User: Which surface of this YfiR family protein from Marinilabiliaceae does my 77-residue minibinder cover?

Target: MKKPLITAFMIVLSLSLNGQEPMFKALFMFNFAKYIEWPNQDTEREFIIGVYGNDPIIEELNKLASSRKVNNKIIVVRHVSSPSEVPNANIIFLSGKASGNMKQLTSYFKGKPTLIITENTNYCARGAGINYVMQGGKLKFEIKKSNITSHGLNVDPKLISLGIEIN

Starting binder: SDEEELRRYEEEFRRFPADFRAAVEKVLRGVREGDPRAAALAERLNEKALEFAFHMLVTGKQSEEMKELLREIERLP

Computed backbone of the complex, before any changes:
Amino acid sequence: MKKPLITAFMIVLSLSLNGQEPMFKALFMFNFAKYIEWPNQDTEREFIIGVYGNDPIIEELNKLASSRKVNNKIIVVRHVSSPSEVPNANIIFLSGKASGNMKQLTSYFKGKPTLIITENTNYCARGAGINYVMQGGKLKFEIKKSNITSHGLNVDPKLISLGIEIN
Amino acid sequence: SDEEELRRYEEEFRRFPADFRAAVEKVLRGVREGDPRAAALAERLNEKALEFAFHMLVTGKQSEEMKELLREIERLP
Repeated sequence: MKKPLITAFMIVLSLSLNGQEPMFKALFMFNFAKYIEWPNQDTEREFIIGVYGNDPIIEELNKLASSRKVNNKIIVVRHVSSPSEVPNANIIFLSGKASGNMKQLTSYFKGKPTLIITENTNYCARGAGINYVMQGGKLKFEIKKSNITSHGLNVDPKLISLGIEIN
Repeated sequence: SDEEELRRYEEEFRRFPADFRAAVEKVLRGVREGDPRAAALAERLNEKALEFAFHMLVTGKQSEEMKELLREIERLP
């Protein structure tokens, strides 16, 4: 009991003390996973998050994964340099440093039950379901429902209302 | 303005962590003393902490569910 409460406290304290963007992105991603439904969830033991490109979010995702599950699944974080290294990703995050690989990423995951998350200008127009943006010094996200449902995923309308909807 | 929005966000964020920290301390005290109500509230707080933080970061406000949980924790001895 103490360890889960201490972990939750440390997460909130980290948000209040340093406000680091990679931690906020990891927190948002964990919550995206709660508002989106993947097919065949009952038969999978792992929730797989691929990170395409070396990114500070990796450390923050690993911190959350060490203390949390998503939908009763163990969170597995994979740092990859190509989509084929994580063929069963539930989420694939394209680091801004690797942004030039967007076409390769969308081609590989076309039609697969994978949420594509990016952080580059107008990448929802390029196939991302969710795209991180900074607005007024605050982390926000663009969300394009059709890029999520075209992958066979269901998205709770509440998540859409919390984001910047792209049509 | 962007500056006014940022100041409000920072103010709400600081308040949210302080209230959450106080709740964690009170719940931990109740758990050490063997109060089953505190144990149940501790589990709920842990399960919901990341969702509460997300809501605060996105909207700048505490969710109604978080407000209710904090009120329940305040009713602990």

Model: It covers a largely helical, hydrophobic surface around target Leu27, Phe28 and Leu162, bordered by the positively charged Lys34 and Arg68. The binder's second helix lies across this patch, while its first meets the target's N-terminal helix. All structures and binding outcomes here are computed, with nothing measured experimentally.

User: What happens with the binder changes A49G, E51K and L57P?

Model: Ala49 grazes target Arg68, Glu51 forms a salt bridge with target Lys34, and Leu57 rests against target Leu15, Phe24 and Phe28. Predicted binding is greatly reduced. No reliable pose emerges, but proline and glycine may destabilize the second helix, and lysine could repel Lys34.

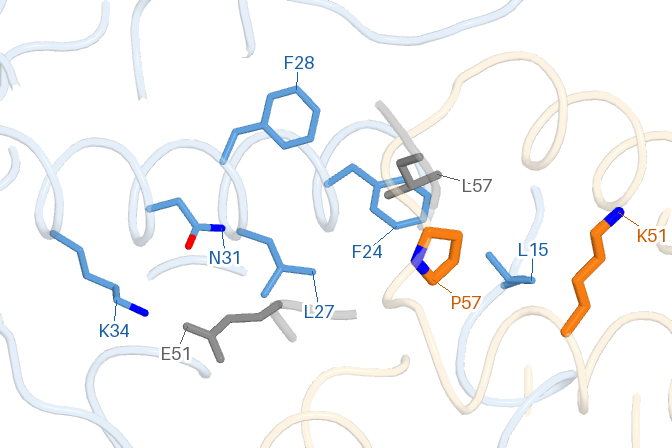
L57P and E51K near target Phe24, Phe28 and Lys34, with old side chains gray, new ones orange and target residues blue. The close-ups each come from a single predicted structure, whose polar contacts are dashed; some don't hold up in repeat predictions, and the text doesn't count them.

User: What about L6Y, L28E and L50Y?

Model: In the first helix, Leu6 skims target Gly136 and Leu28 touches target Leu5. In the second, Leu50 nestles among target Ile11, Leu27, Phe30, Leu64 and Arg68. Predicted binding is essentially unchanged, so the start remains the best design so far. In a shifted pose, Tyr6 meets target Met1 and Lys3, and Glu28 meets target Pro4. Tyr50 keeps most of leucine's partners, suggesting that a ring fits there.

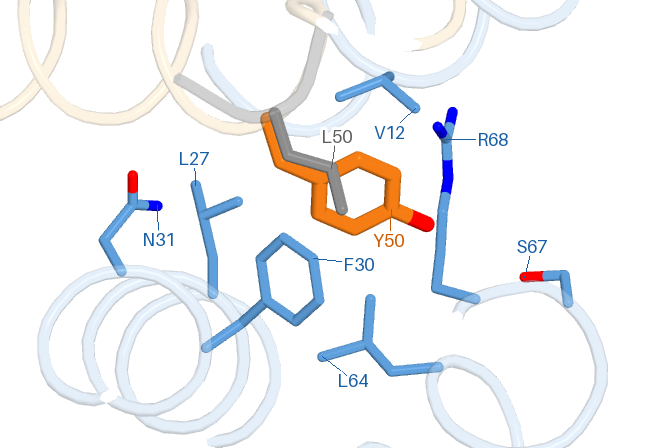
L50Y beside target Leu27, Phe30 and Arg68.

User: And R37E with L50E?

Model: Arg37 has no lasting target contact, while Leu50 fills that hydrophobic pocket. The pair is predicted to weaken binding. The binder shifts, and Glu50 forms salt bridges with target Lys34 and Arg68 but loses Ile11, Phe30 and Leu64. Charge pairing probably cannot repay the lost packing.

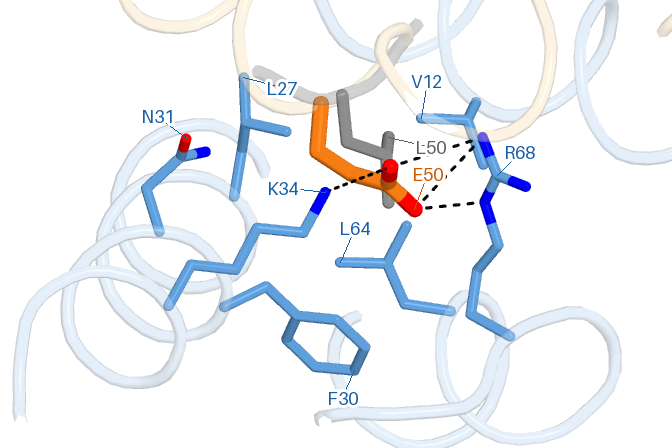
L50E with target Leu27, Lys34 and Arg68.

User: How do N46L and L57E fare?

Model: Asn46 touches target Pro4 and hydrogen-bonds to Arg68, and Leu57 covers target Leu15, Phe24 and Phe28. The variant gives a predicted loss. Leu46 reaches target Phe9 but keeps only the backbone bond to Arg68, while Glu57 loses Leu15. A carboxylate against two phenylalanines is likely costly, since it must shed water.

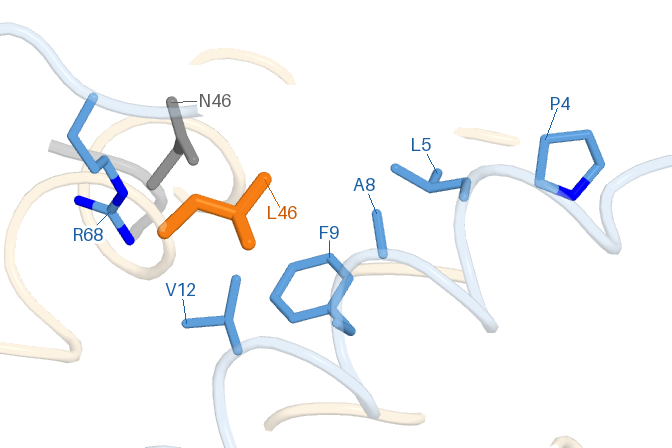
N46L near target Pro4, Phe9 and Arg68.

User: What do E47W and L50S do?

Model: Glu47 brushes target Lys34 and Arg68, near the pocket holding binder Leu50. Predicted binding is reduced. Trp47 hardly engages the target. Ser50 keeps the backbone hydrogen bond to target Asn31 and adds a hydrogen bond to Lys34, but seems too small to fill the pocket.

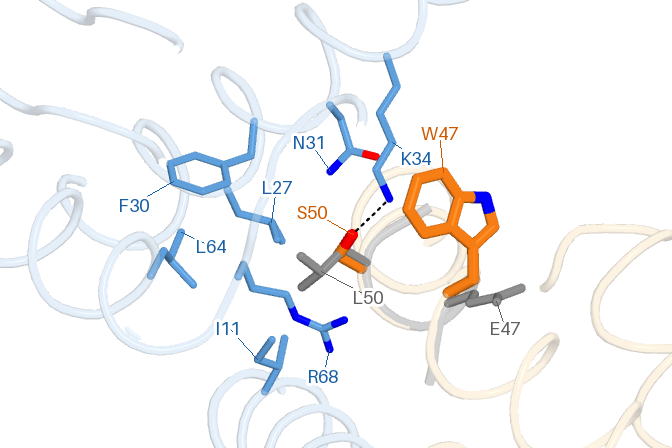
L50S and E47W near target Leu27, Asn31 and Lys34.

User: What about F20W and L50W?

Model: Phe20, in the first helix, leans on target Val12, and Leu50 contacts the pocket around target Leu27. These changes are predicted to weaken binding. Trp20 moves onto target Phe9 and Leu13, Trp50 loses target Ile11 and Phe30, and binder Asn46 loses both bonds to target Arg68. The added bulk may be what shifts the pose.

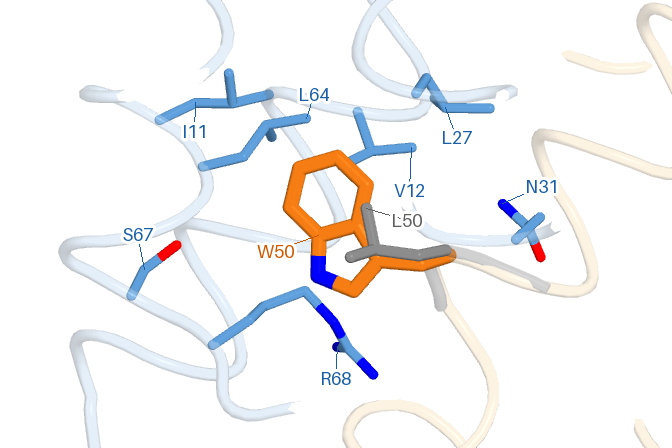
L50W beside target Val12, Leu27 and Leu64.

User: And V24I with E47D?

Model: Val24, in the first helix, has no consistent target partner, and Glu47 only skims target Lys34 and Arg68. Predicted binding stays about level. Ile24 reaches target Phe9, apparently to little effect, and Asp47 remains peripheral.

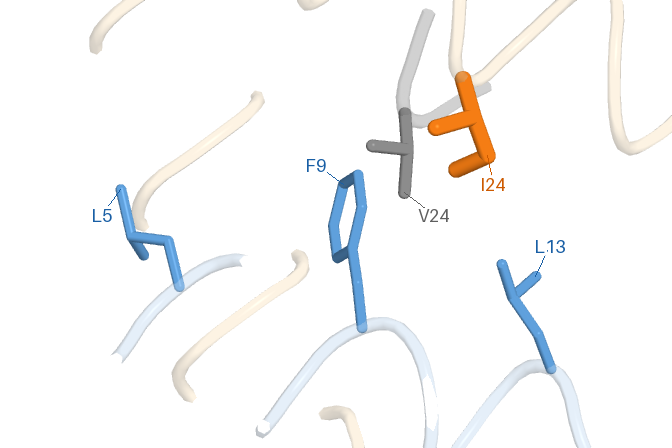
V24I near target Leu5, Phe9 and Leu13.

User: What follows from F20I and F54W?

Model: Phe20 touches target Val12, while Phe54, in the second helix, sits among target Phe28, Asn31, Phe32, Tyr35, Phe141, Leu159 and Leu162. The result is a predicted loss. The binder shifts, Ile20 merely grazes target Leu13, and Trp54 trades target Phe32 for Leu27. This second pocket may fit phenylalanine better, though lost packing at position 20 could also contribute.

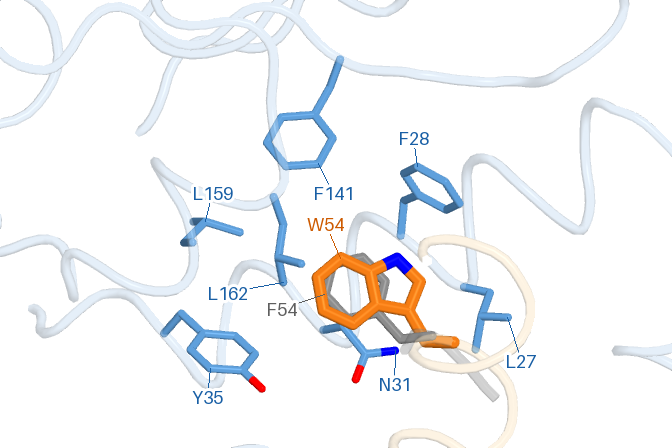
F54W among target Phe28, Phe141 and Leu159.

User: How about R21W and V58Y?

Model: Arg21 lightly touches target Ser16, and Val58 lies against target Phe28 and Leu162. The predicted loss is large. There is no dependable pose to explain it, although tyrosine might overcrowd valine's space.

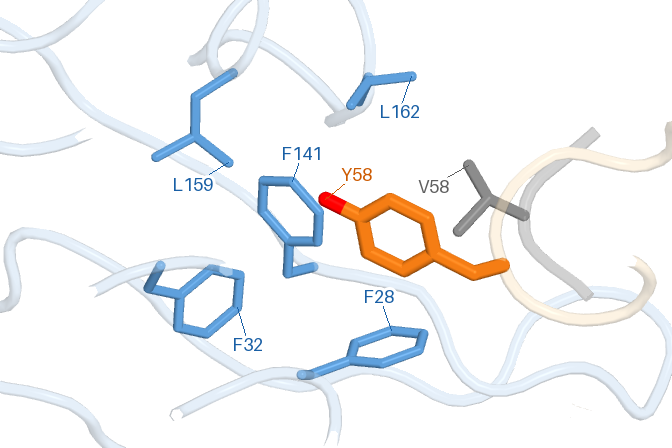
V58Y with target Phe28, Phe141 and Leu162.

User: What do L50D, E51D and E74D do?

Model: Leu50 fills its pocket, Glu51 pairs with target Lys34, and Glu74, in the third helix, has no stable target contact. Predicted binding is reduced. In a shifted pose, Asp50 forms a salt bridge with target Arg68 and Asp51 hydrogen-bonds to target Tyr35, but binder Asn46 loses its bonds to Arg68. Again, charge seems a poor substitute for packing.

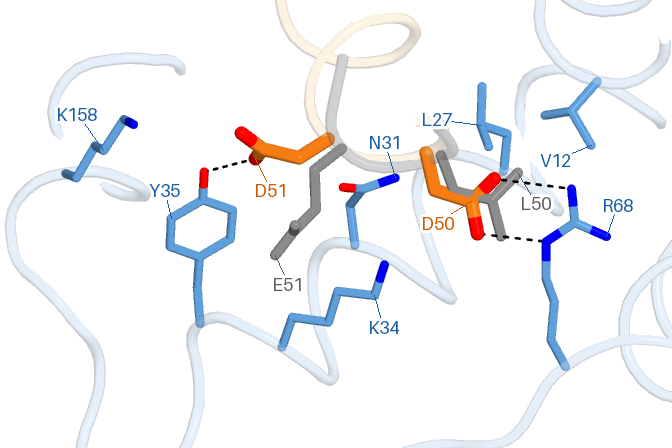
L50D and E51D near target Lys34, Tyr35 and Arg68.

User: And F13S, V24A and E51Y?

Model: Phe13 rests on target Leu15, Val24 lacks a steady partner, and Glu51 has its salt bridge to target Lys34. Predicted binding is improved, making this variant the best design so far. Ser13 gives up its contact, Ala24 meets target Phe9, and Tyr51 lies against target Tyr35, Lys158 and Leu162. The ring plausibly extends the buried surface, though no change is tested alone.

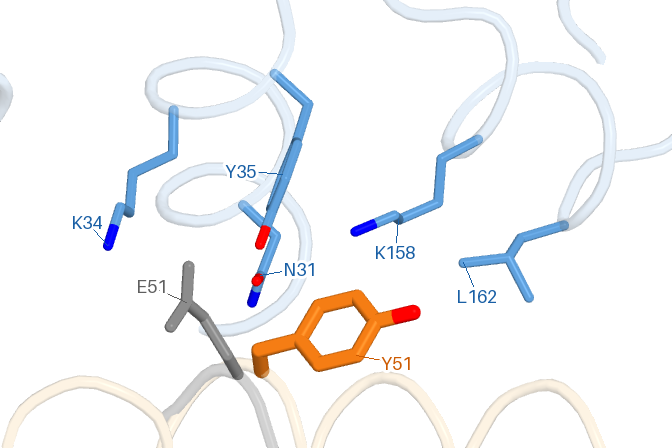
E51Y beside target Tyr35, Lys158 and Leu162.

User: Starting from that design, what about P17R and A24V?

Model: Pro17, in the first helix, grazes target Val12 and Ser16, and Ala24 touches target Phe9. The pair is predicted to strengthen binding greatly, and both changes are carried forward. Arg17 settles against target Val12 and Leu13, while the restored Val24 has no lasting contact. Arginine's long hydrocarbon stem may add packing, and removing proline may steady the helix, but valine could contribute too.

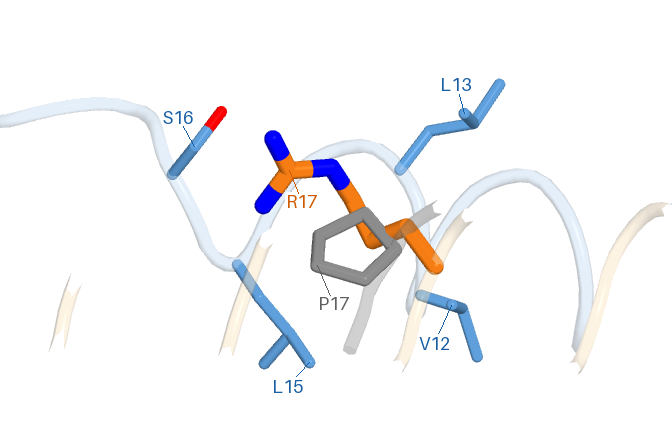
P17R near target Val12, Leu13 and Ser16.

User: How do F16Y, L50D and Y51E fare?

Model: Phe16 touches target Val12 and Leu15, Leu50's pocket now includes target Ala8, and Tyr51 covers target Tyr35, Lys158 and Leu162. Predicted binding is sharply reduced. Tyr16 keeps its partners, but Glu51 scarcely touches the target. Asp50 pairs with target Arg68 while losing Ala8 and Ile11, and binder Asn46 and Lys48 lose hydrogen bonds. Poorer packing at two neighboring positions is a likely cause.

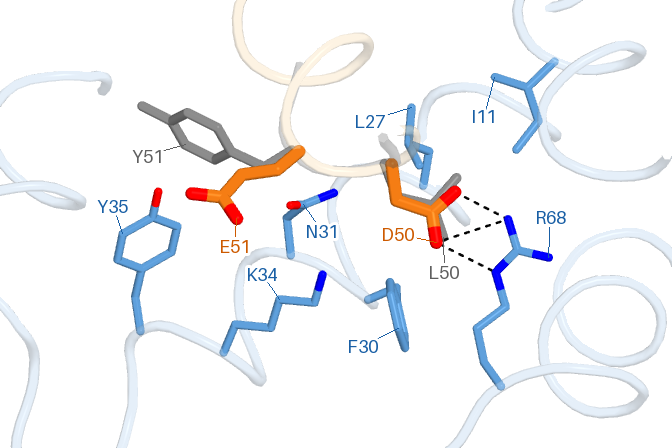
L50D and Y51E near target Leu27, Tyr35 and Arg68.

User: What about Y9D and L50F?

Model: Tyr9, in the first helix, lies along target Lys138, and Leu50 occupies the pocket around target Leu27. Predicted binding is about the same, and neither change is kept. Asp9 forms a salt bridge with Lys138, while Phe50 retains leucine's partners and adds target Thr7 and Leu64. As with tyrosine, a single ring appears to be tolerated.

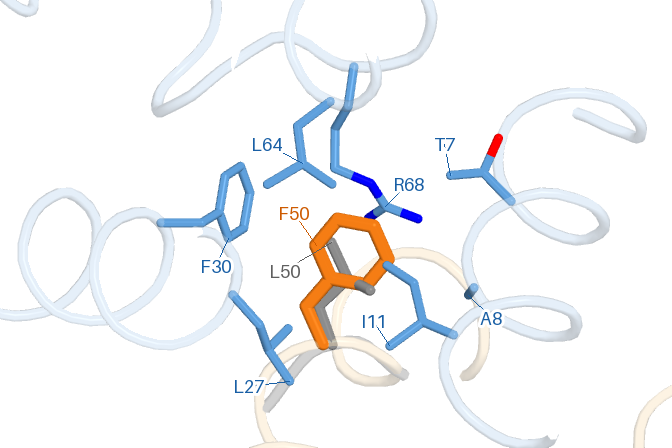
L50F among target Ile11, Phe30 and Leu64.

User: And F20N, E43K and E47A?

Model: In the best design so far, Phe20 covers target Ala8, Phe9 and Val12, Glu43 touches target Met1, and Glu47 forms a salt bridge with target Lys34. This variant brings a large predicted loss. Asn20 retains only Val12, Lys43 has no steady partner, and Ala47 cannot make the bridge. Lost hydrophobic cover and a poorer charge match probably both matter.

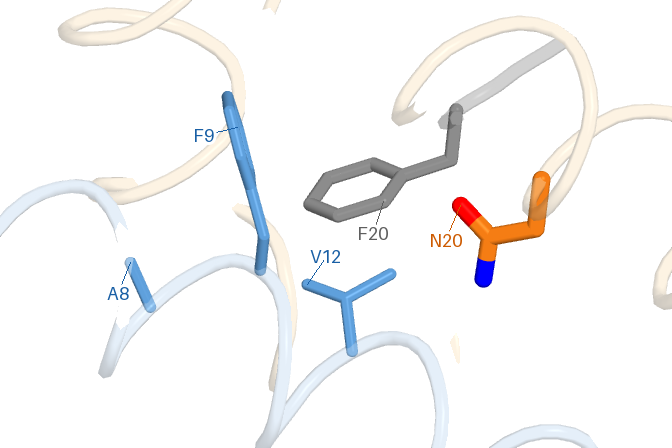
F20N beside target Ala8, Phe9 and Val12.

User: What happens with Y9E, R21L and L57W?

Model: Tyr9 contacts target Lys138, Arg21 now rests on target Phe9, and Leu57 meets target Leu15, Phe24 and Phe28. The changes are predicted to weaken binding. Glu9 only brushes Lys138, and Leu21 keeps Phe9. Trp57 retains leucine's partners and adds hydrogen bonds to target Lys138 and Leu139, but binder Phe54 loses target Phe32. The losses at positions 9 and 54 may outweigh those additions.

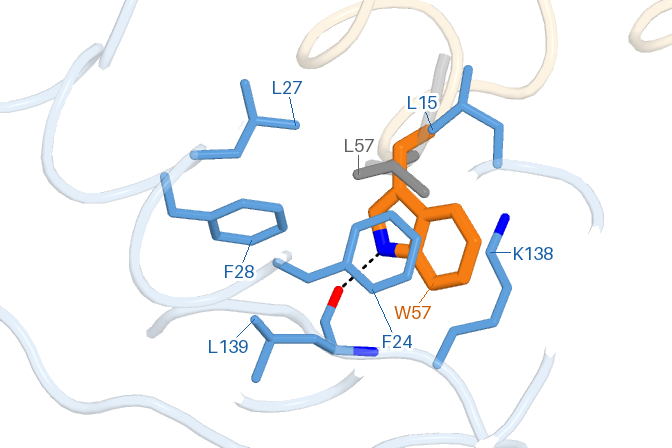
L57W near target Phe28, Lys138 and Leu139.

User: Which design is best overall, and what does this target want?

Model: The best carries F13S, P17R and E51Y, for a large predicted gain over the start and a confidently modelled interface.

Final binder: SDEEELRRYEEESRRFRADFRAAVEKVLRGVREGDPRAAALAERLNEKALYFAFHMLVTGKQSEEMKELLREIERLP

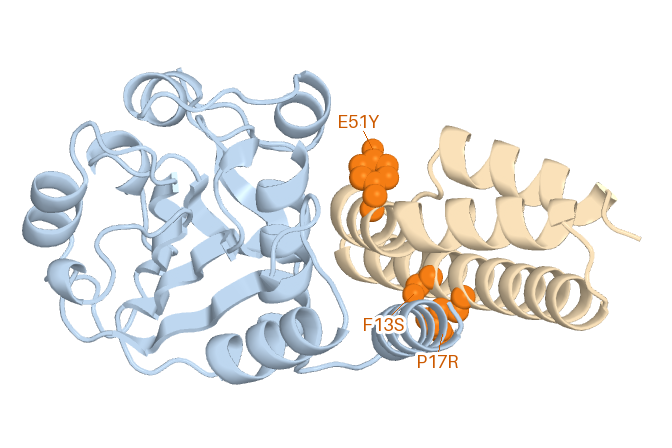
The whole final complex, with the target pale blue, the binder pale orange and side chains that differ from the start as orange spheres.

The predictions favor a hydrophobic face on the binder's second helix: leucine or a single aromatic ring at 50, phenylalanine at 54, leucine at 57 and compact valine at 58. Beside these, they favor Tyr51 against target Tyr35 and Leu162, with binder Asn46 and Glu47 as polar partners for target Arg68 and Lys34. On the first helix, they favor Phe16, Arg17 and Phe20 gathered around target Val12.

They disfavor acidic or small polar residues at 50, proline or glutamate at 57, tryptophan at 50, 54 or 57, tyrosine at 58, and the replacements tried for Phe20. Since changes always come in groups, these preferences are inferences. Together they suggest preserving snug hydrophobic packing, whose loss is not repaid by new salt bridges or hydrogen bonds in these predictions.